The starting design is a 122-residue nanobody modelled against a DUF7660 domain-containing protein from Rhizobiaceae.

Target: MNIESVIDQQSFLEYLASIRTDFESGAVRWENTDLASYLEAMSAWLKDSAPQSEANPWKLAAFLLQAGAFYE

Starting design: QWQLVESGGGLVQAGGSLRLSCTASGFTFAIYMAGWYRQTAGNEREWVAFIFPLGSTEYADSVKGRFTISRDNAKNTVYLQMNSLKPEDTAVYYCATSMIGGPGPIPDNAYWGQGTPVTVSS

Predicted complex (target, then binder):
């Protein structure tokens, strides 16, 4: 699912399901595969990304999930 | 390995337009900020434009209203649309991505492309 299409609760739930499926299938190699590393990556990304307060909160949440998986 | 490849540079008359592209590979481009910088001979690279992962943009005063940065995260690509070009826009344009970004000096740990030259003739 394209992260750019996440704009509300329903599209976020669809994105969340897709990222779980990607992890379980192994089709996409994640950089962070344990919970501690995943949470650290989310935190580091948010600190580094200086986002505007006007961002759509559902889209922000989707980016956090992606950052958890891939942010180095 | 991380790669950034710029394209779209060239020779254009003053008042003309060019669209630069920068395509990323080897990493998840969407979660990183991206920017365009430019450099003339004998000078340091100068910040031009900035785009955050969620789409917020910032521009150097010298290009506001003439240049537009955008990104297409599905294609791992960032664009610079340059309109109303002036001879002083002549430079090599570099795409960059960084974990920490902002207007000002380039961080040492930024990832860079090889650059695409733009010449604006009178």
């Amino acid at each position: 699912m394209n992260i750019e299409s996440v704009i509300d609760q329903q599209s976020f739930l669809e994105y969340l399901a897709s990222i779980r499926t990607d992890f379980e299938s192994g089709a996409v190699r994640w950089e962070n595969t344990d919970l501690a590393s995943y949470l650290e990556a989310m935190s580091a990304w948010l600190k580094d990304s200086a986002p505007q307060s006007e961002a759509n909160p559902w889209k922000l949440a989707a980016f956090l999930l992606q950052a958890g998986a891939f942010y180095e | 390995q991380w790669q950034l490849v710029e394209s779209g540079g060239g020779l254009v008359q003053a008042g003309g337009s060019l669209r630069l592209s920068c395509t990323a590979s080897g990493f998840t481009f969407a979660i990183y900020m991206a920017g365009w910088y430019r450099q003339t001979a004998g000078n340091e690279r100068e910040w031009v434009a900035f785009i955050f992962p969620l789409g917020s943009t910032e521009y150097a005063d010298s290009v506001k209203g003439r240049f537009t940065i955008s990104r297409d995260n599905a294609k791992n690509t960032v664009y610079l649309q340059m309109n109303s070009l002036k001879p002083e826009d002549t430079a090599v344009y570099y795409c960059a991505t960084s974990m920490i970004g902002g207007p000002g000096p380039i961080p040492d740990n930024a990832y860079w492309g090889q650059g695409t030259p733009v010449t604006v003739s009178s």

Numbering runs sequentially along each chain, not by an antibody scheme. In the binder's CDR1, I31 sits among target W45, Q66, A67, F70 and Y71, with T28 and Y32 alongside. In CDR2, F52 rests on a target loop, while P53 and L54 lean on helical residues. Framework N73 hydrogen-bonds to target E4, and M99 in CDR3 touches target E72. All structures and outcomes here are computed predictions, with no binding measured.

## Mutant 1: F52G

Q: Binder F52 lies against target S49 and A50. After F52G, does predicted binding go down?

A: Yes, it is predicted to fall, and the mutant cannot be placed reliably. Glycine removes the side chain and frees the backbone, which may loosen CDR2.

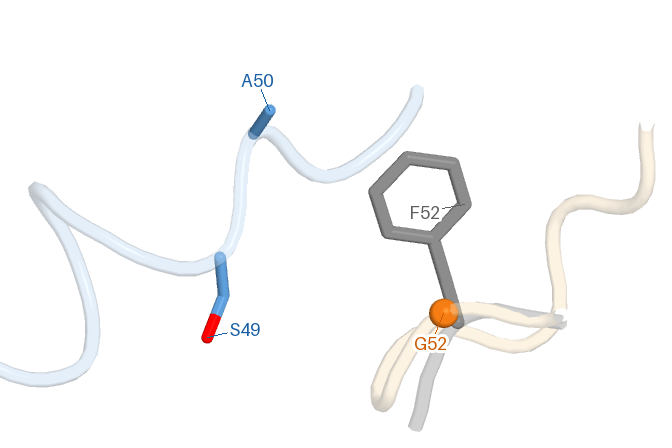
F52G laid onto the earlier pose near target S49 and A50, with the old side chain gray, the new residue orange and target residues blue. Throughout, dashed lines are the polar contacts of just the one model drawn; the text counts only contacts that most of the models share.

## Mutant 2: I31W

Q: Binder I31 nestles among target W45, Q66, A67, F70 and Y71, and its backbone hydrogen-bonds to W45. Does I31W hurt predicted binding?

A: Yes, modelled binding suffers, and no dependable pose emerges. Tryptophan is hydrophobic too, but its double ring is probably too bulky for this site.

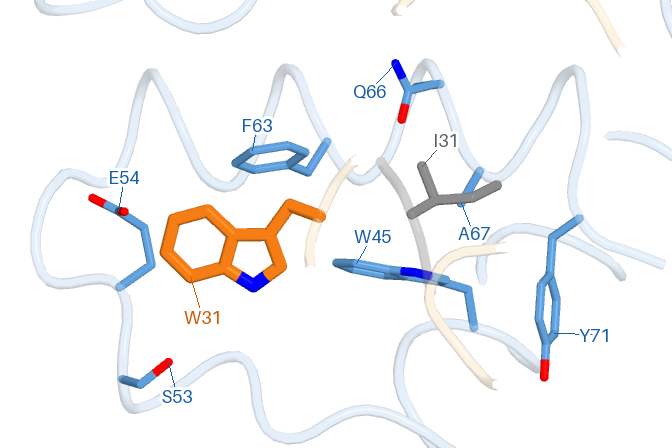
I31W with target W45, F63, Q66, A67 and Y71.

## Mutant 3: Y32E/L54V/S56V

Q: Binder Y32 contacts target Y71 and hydrogen-bonds to the E72 backbone. Binder L54 meets target K59, L60 and F63, and binder S56 grazes target Q52. How does Y32E/L54V/S56V fare against the starting design?

A: It is predicted to fare worse, with its placement uncertain. Glutamate near the acidic target E72, or valine's shorter reach at binder position 54, could be responsible, but the effects cannot be separated.

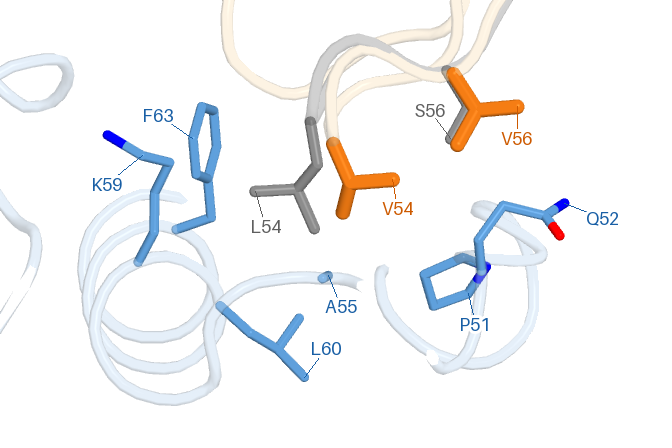
L54V/S56V laid onto the earlier pose, with target Q52, K59, L60 and F63.

## Mutant 4: S56R

Q: Binder S56 only brushes target Q52. Does predicted binding drop after S56R?

A: No, it stays level in the prediction, although the pose is unreliable. This peripheral position may have room for a long, charged side chain. The starting design remains the best so far.

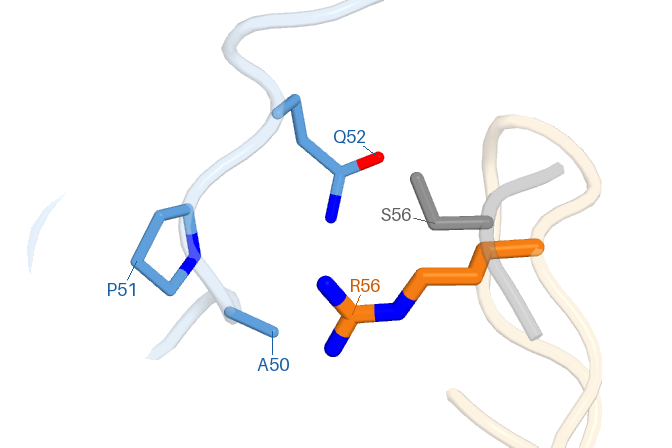
S56R beside target A50, P51 and Q52.

## Mutant 5: M99K

Q: Binder M99 rests against E72, the target's last residue. Is M99K harmful to predicted binding?

A: No, it is predicted to help. K99 still touches target E72, while binder L54 loses contact with target L60. Lysine has a similar reach to methionine and adds a positive charge, which plausibly suits its acidic neighbour, though no salt bridge appears in this model. M99K is carried forward.

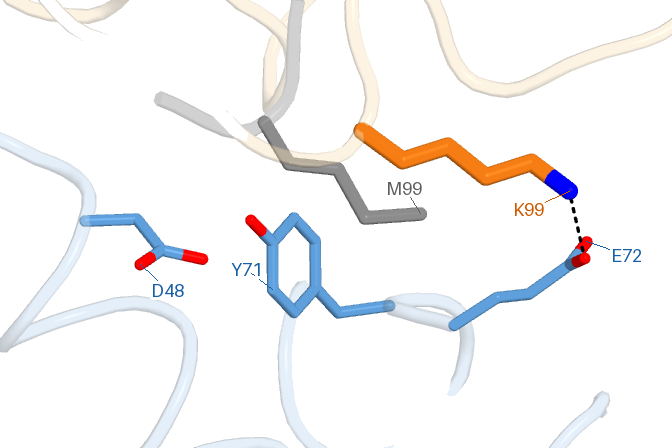
M99K with target D48, Y71 and E72.

## Mutant 6: A30I

Q: Binder A30 skims target I3, F63 and Q66. How does A30I compare with the best design so far?

A: It is predicted to fare about equally. I30 settles against target I3 and F63, binder L54 regains target L60, and binder I100 meets target D48. The added contacts bring no clear benefit, and alanine stays.

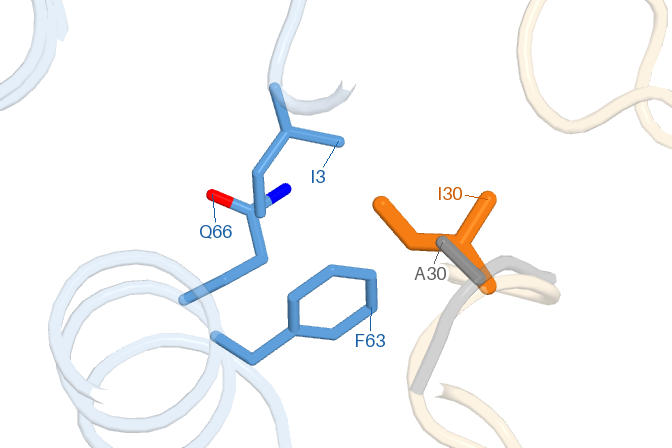
A30I with target I3, F63 and Q66.

## Mutant 7: M33I

Q: Binder M33, in CDR1, has no consistent contact with the target. After M33I, does predicted binding decline?

A: No, computed binding holds steady. I33 just reaches target S49, and binder L54 touches target L60 again. Exchanging hydrophobic side chains probably matters little with so little contact, and the mutation is not kept.

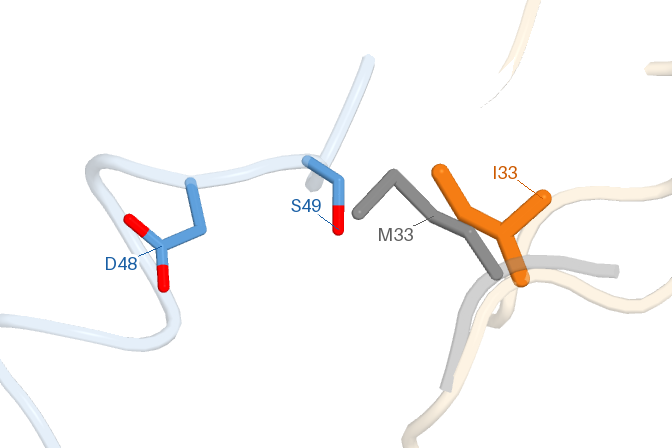
M33I near target D48 and S49.

## Mutant 8: I31Q/L54F/I100L

Q: Binder I31 occupies the aromatic patch around target W45, binder L54 touches target K59 and F63, and binder I100 has no regular partner. Does I31Q/L54F/I100L hurt predicted binding?

A: Yes, the predicted loss is large, and no trustworthy pose is found. A polar glutamine in the aromatic patch or crowding by phenylalanine could contribute, but neither is tested alone.

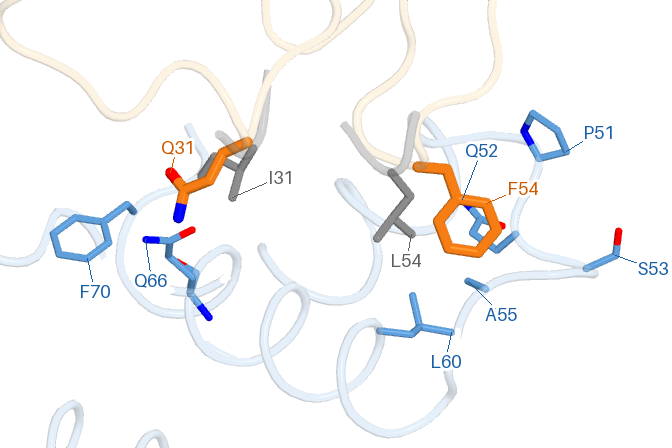
I31Q/L54F laid onto the earlier pose, with target Q52, A55, L60, Q66 and F70.

## Mutant 9: L54Y

Q: Binder L54 leans on K59 and F63 in a target helix. How does L54Y fare against the best design so far?

A: It fares worse in the prediction, and its position on the target is unclear. Tyrosine's long, polar-tipped ring may fit this surface less well than leucine does.

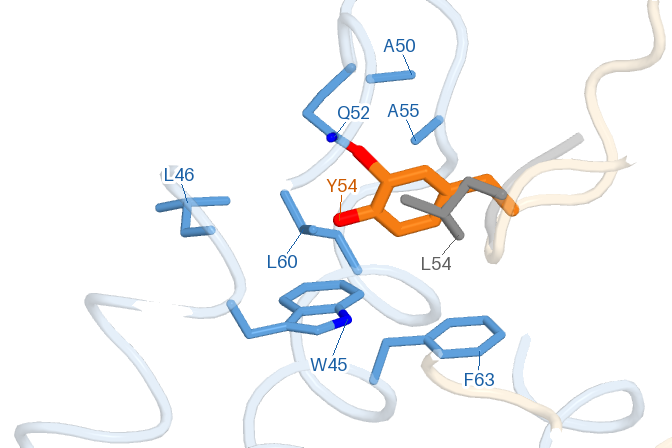
L54Y with target W45, L46, A55, L60 and F63.

## Mutant 10: I31L/M33N/I100R

Q: Binder I31 fills the patch around target W45, while binder M33 and I100 make no lasting contacts. Does predicted binding go down after I31L/M33N/I100R?

A: No, it is predicted to rise instead. L31 keeps the isoleucine's contacts, N33 has no steady partner, and R100 forms a salt bridge with target D48. Binder T28 loses target F70. The new charge pair is a plausible cause, though this mutant does not isolate it. All three mutations are carried forward.

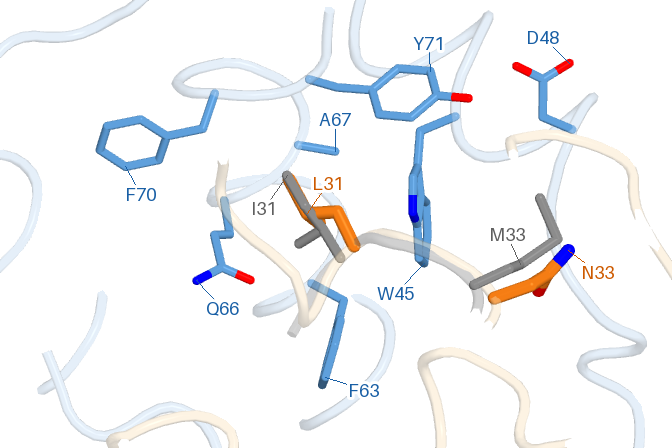
I31L/M33N with target W45, D48, Q66, F70 and Y71.

## Mutant 11: T28I/A30Y/L31M

Q: Binder T28 touches target Q66, binder A30 grazes target F63 and Q66, and binder L31 spans the aromatic patch. Does T28I/A30Y/L31M weaken predicted binding?

A: Yes, modelled binding weakens. I28 shifts to target F70, and Y30 contacts target I3, F63 and Q66, hydrogen-bonding to the last. However, M31 loses target F70 and Y71, and binder Y32 loses its bond to target E72. Those losses may outweigh the gains.

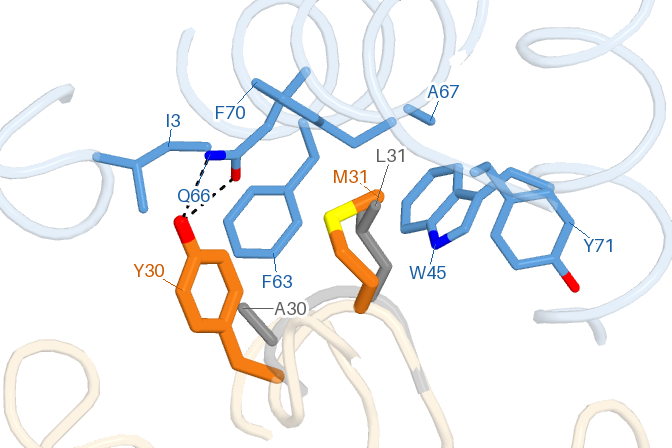
A30Y/L31M with target I3, W45, F63, Q66, F70 and Y71.

## Mutant 12: L31S/P53D/R100K

Q: Binder L31 sits in the aromatic patch, binder P53 rests on target W45, and binder R100 pairs with target D48. How does L31S/P53D/R100K compare with the best design so far?

A: It is predicted to fare far worse, with no convincing placement. Serine and aspartate put polar groups where nonpolar side chains covered target W45, a likely cost, and losing the arginine may add to it.

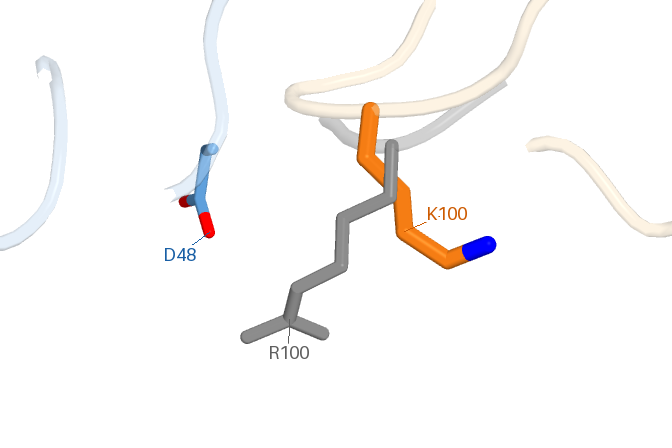
R100K laid onto the earlier pose, with target D48.

## Mutant 13: L31I

Q: Binder L31 contacts target W45, Q66, A67, F70 and Y71. After L31I, which restores the starting residue, does predicted binding fall?

A: No, computed binding goes up, and L31I is carried forward. I31 no longer packs against target W45 but keeps its backbone hydrogen bond there and its other contacts, while binder P53 regains target F63. Isoleucine branches closer to the backbone, which may seat the loops better. This suggests that mutant 10 owes its gain to M33N, I100R or both.

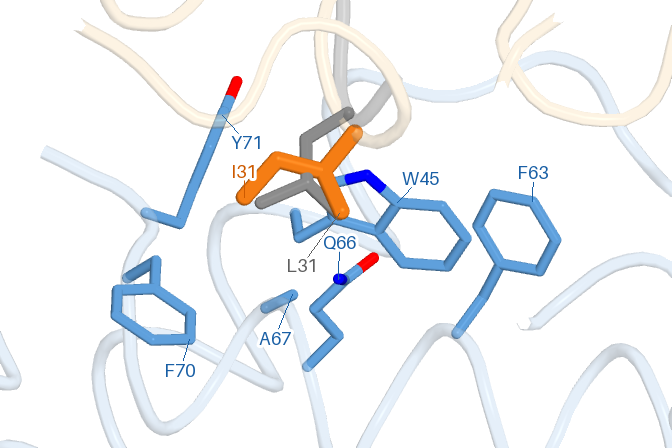
L31I with target W45, F63, Q66, A67, F70 and Y71.

## Mutant 14: Y32H

Q: Binder Y32 lies against target Y71 and hydrogen-bonds to the backbone of target E72. Does Y32H hurt predicted binding?

A: Yes, it is predicted to hurt. H32 keeps the contact with Y71 but loses the hydrogen bond, probably because histidine is shorter. The bonds from binder R100 to the backbone of target Y71 and E72 also rearrange.

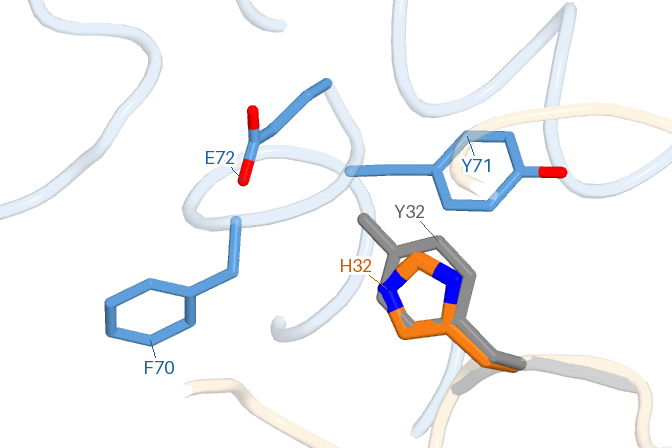
Y32H beside target F70, Y71 and E72.

## Mutant 15: F52V

Q: Binder F52 covers target S49 and A50. How does F52V fare against the best design so far?

A: The two are predicted to fare about equally, though V52 only brushes target S49. Given the earlier loss with glycine, having a side chain to support CDR2 may matter more than the ring's contacts. Phenylalanine stays.

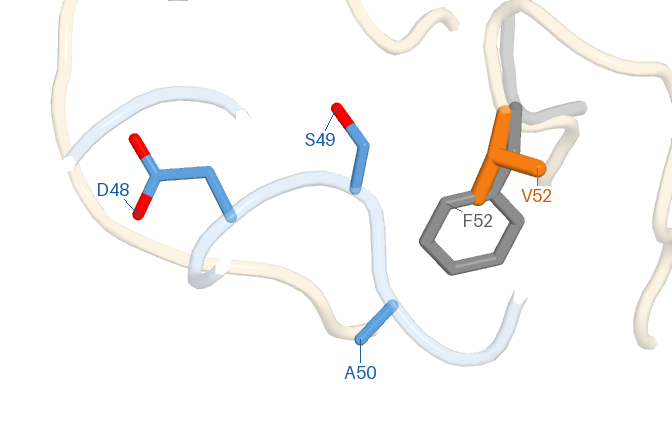
F52V with target D48, S49 and A50.

## Mutant 16: I31L/F52R/R100H

Q: Binder I31 sits in the aromatic patch, and binder F52 on target S49 and A50. In the best design so far, binder R100 forms a salt bridge with target E40, contacts target A44, Y71 and E72, and hydrogen-bonds to the backbone of the last two. Does predicted binding drop after I31L/F52R/R100H?

A: Yes, it drops in the model. L31 stays in the patch, R52 skims target A50 and Q52, and H100 touches only target D48. Binder K99 loses its salt bridge with target E72, and binder N33 its bond to the target D48 backbone. The weakened CDR3 network is a likely cause, though leucine at position 31 may also contribute.

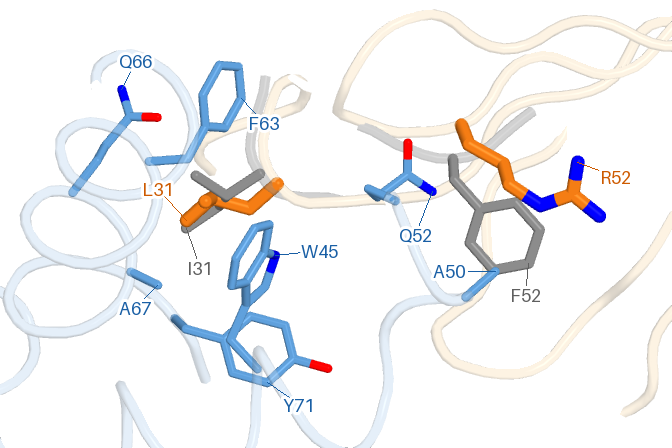
I31L/F52R with target W45, A50, Q52, Q66 and Y71.

## Mutant 17: R100K

Q: Binder R100 links target E40, A44, Y71 and E72. Is R100K harmful to predicted binding?

A: Yes, computed binding suffers. K100 merely grazes target D48, while binder P53 picks up target S49. Positive charge alone seems insufficient: arginine's broad guanidinium group can bond to several partners in a way lysine cannot copy.

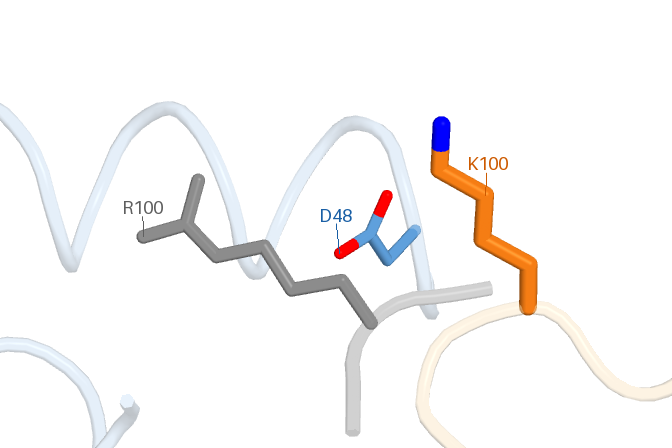
R100K near target D48, with the old binder laid onto the new pose.

## Mutant 18: A30H/I31R/F52T

Q: Binder A30 lightly touches target F63 and Q66, binder I31 fills the aromatic patch, and binder F52 meets target S49 and A50. How does A30H/I31R/F52T compare with the best design so far?

A: It is predicted to fare much worse, and its pose is unresolved. Burying arginine's charge in a largely hydrophobic site is the likeliest problem, although the other mutations cannot be ruled out.

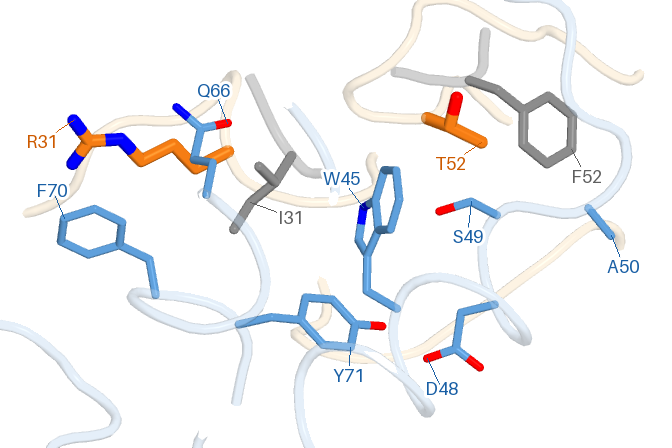
I31R/F52T with target W45, S49, A50, F70 and Y71.

## Mutant 19: Y32S/F52Y/G101S

Q: Binder Y32 holds target Y71 and E72, binder F52 covers target S49 and A50, and the backbone of binder G101 hydrogen-bonds to target D48. After Y32S/F52Y/G101S, does predicted binding go down?

A: Yes, it is predicted to fall sharply. S32 has no stable contact, Y52 keeps only target S49, and S101 just brushes target D48 and Y71. Binder N33 and R100 lose hydrogen bonds to the backbone of target D48 and E72, respectively. Disturbing CDR1 and CDR3 together may explain the size of the loss.

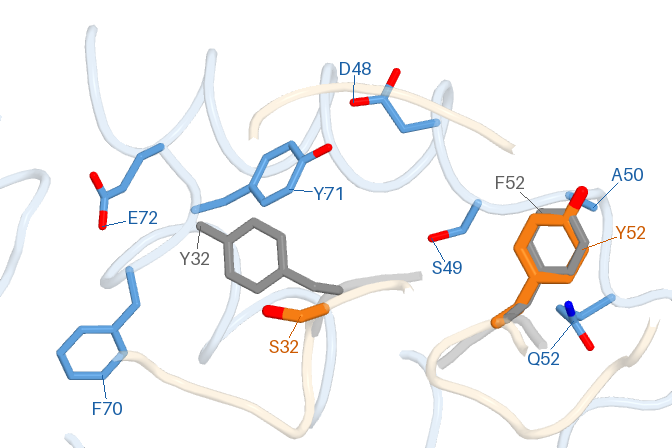
Y32S/F52Y with target D48, S49, A50, Y71 and E72.

## The best design and what the target wants

Mutant 13 is the best design overall, differing from the start by M33N/M99K/I100R. Its predicted binding is far better than the starting design's, and its interface is modelled with moderate confidence.

Final design: QWQLVESGGGLVQAGGSLRLSCTASGFTFAIYNAGWYRQTAGNEREWVAFIFPLGSTEYADSVKGRFTISRDNAKNTVYLQMNSLKPEDTAVYYCATSKRGGPGPIPDNAYWGQGTPVTVSS

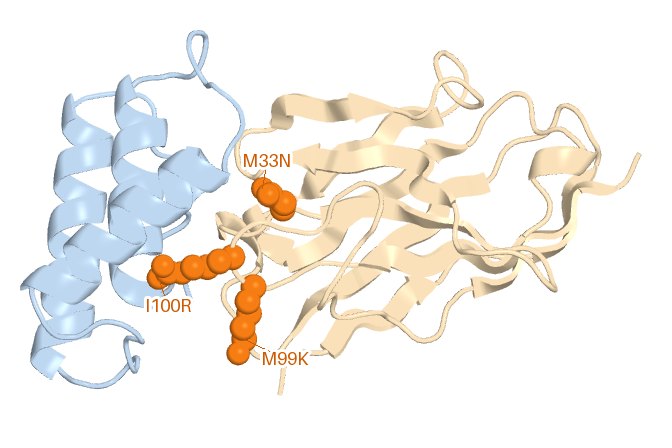
The whole final complex, with the target pale blue, the binder pale orange and the M33N/M99K/I100R side chains as orange spheres.

The predictions favor branched aliphatic side chains against the target's hydrophobic surface: isoleucine at binder position 31 beside target F70 and Y71, and leucine at 54 beside target F63, with binder P53 covering target W45. They favor tyrosine at binder position 32, which offers both a ring for target Y71 and a hydrogen bond to the target's backbone.

Facing the acidic target residues E40, D48 and E72, they favor a positive CDR3, with lysine at 99 and specifically arginine at 100. Binder N33 and G101 add hydrogen bonds to target D48, though their separate value is untested. Binder positions 30, 33, 52 and 56 each tolerate a substitution without gaining from it. The predictions argue against tryptophan at 31, histidine at 32, glycine at 52 and tyrosine at 54 and, from combined mutations only, against polar or charged residues at 31.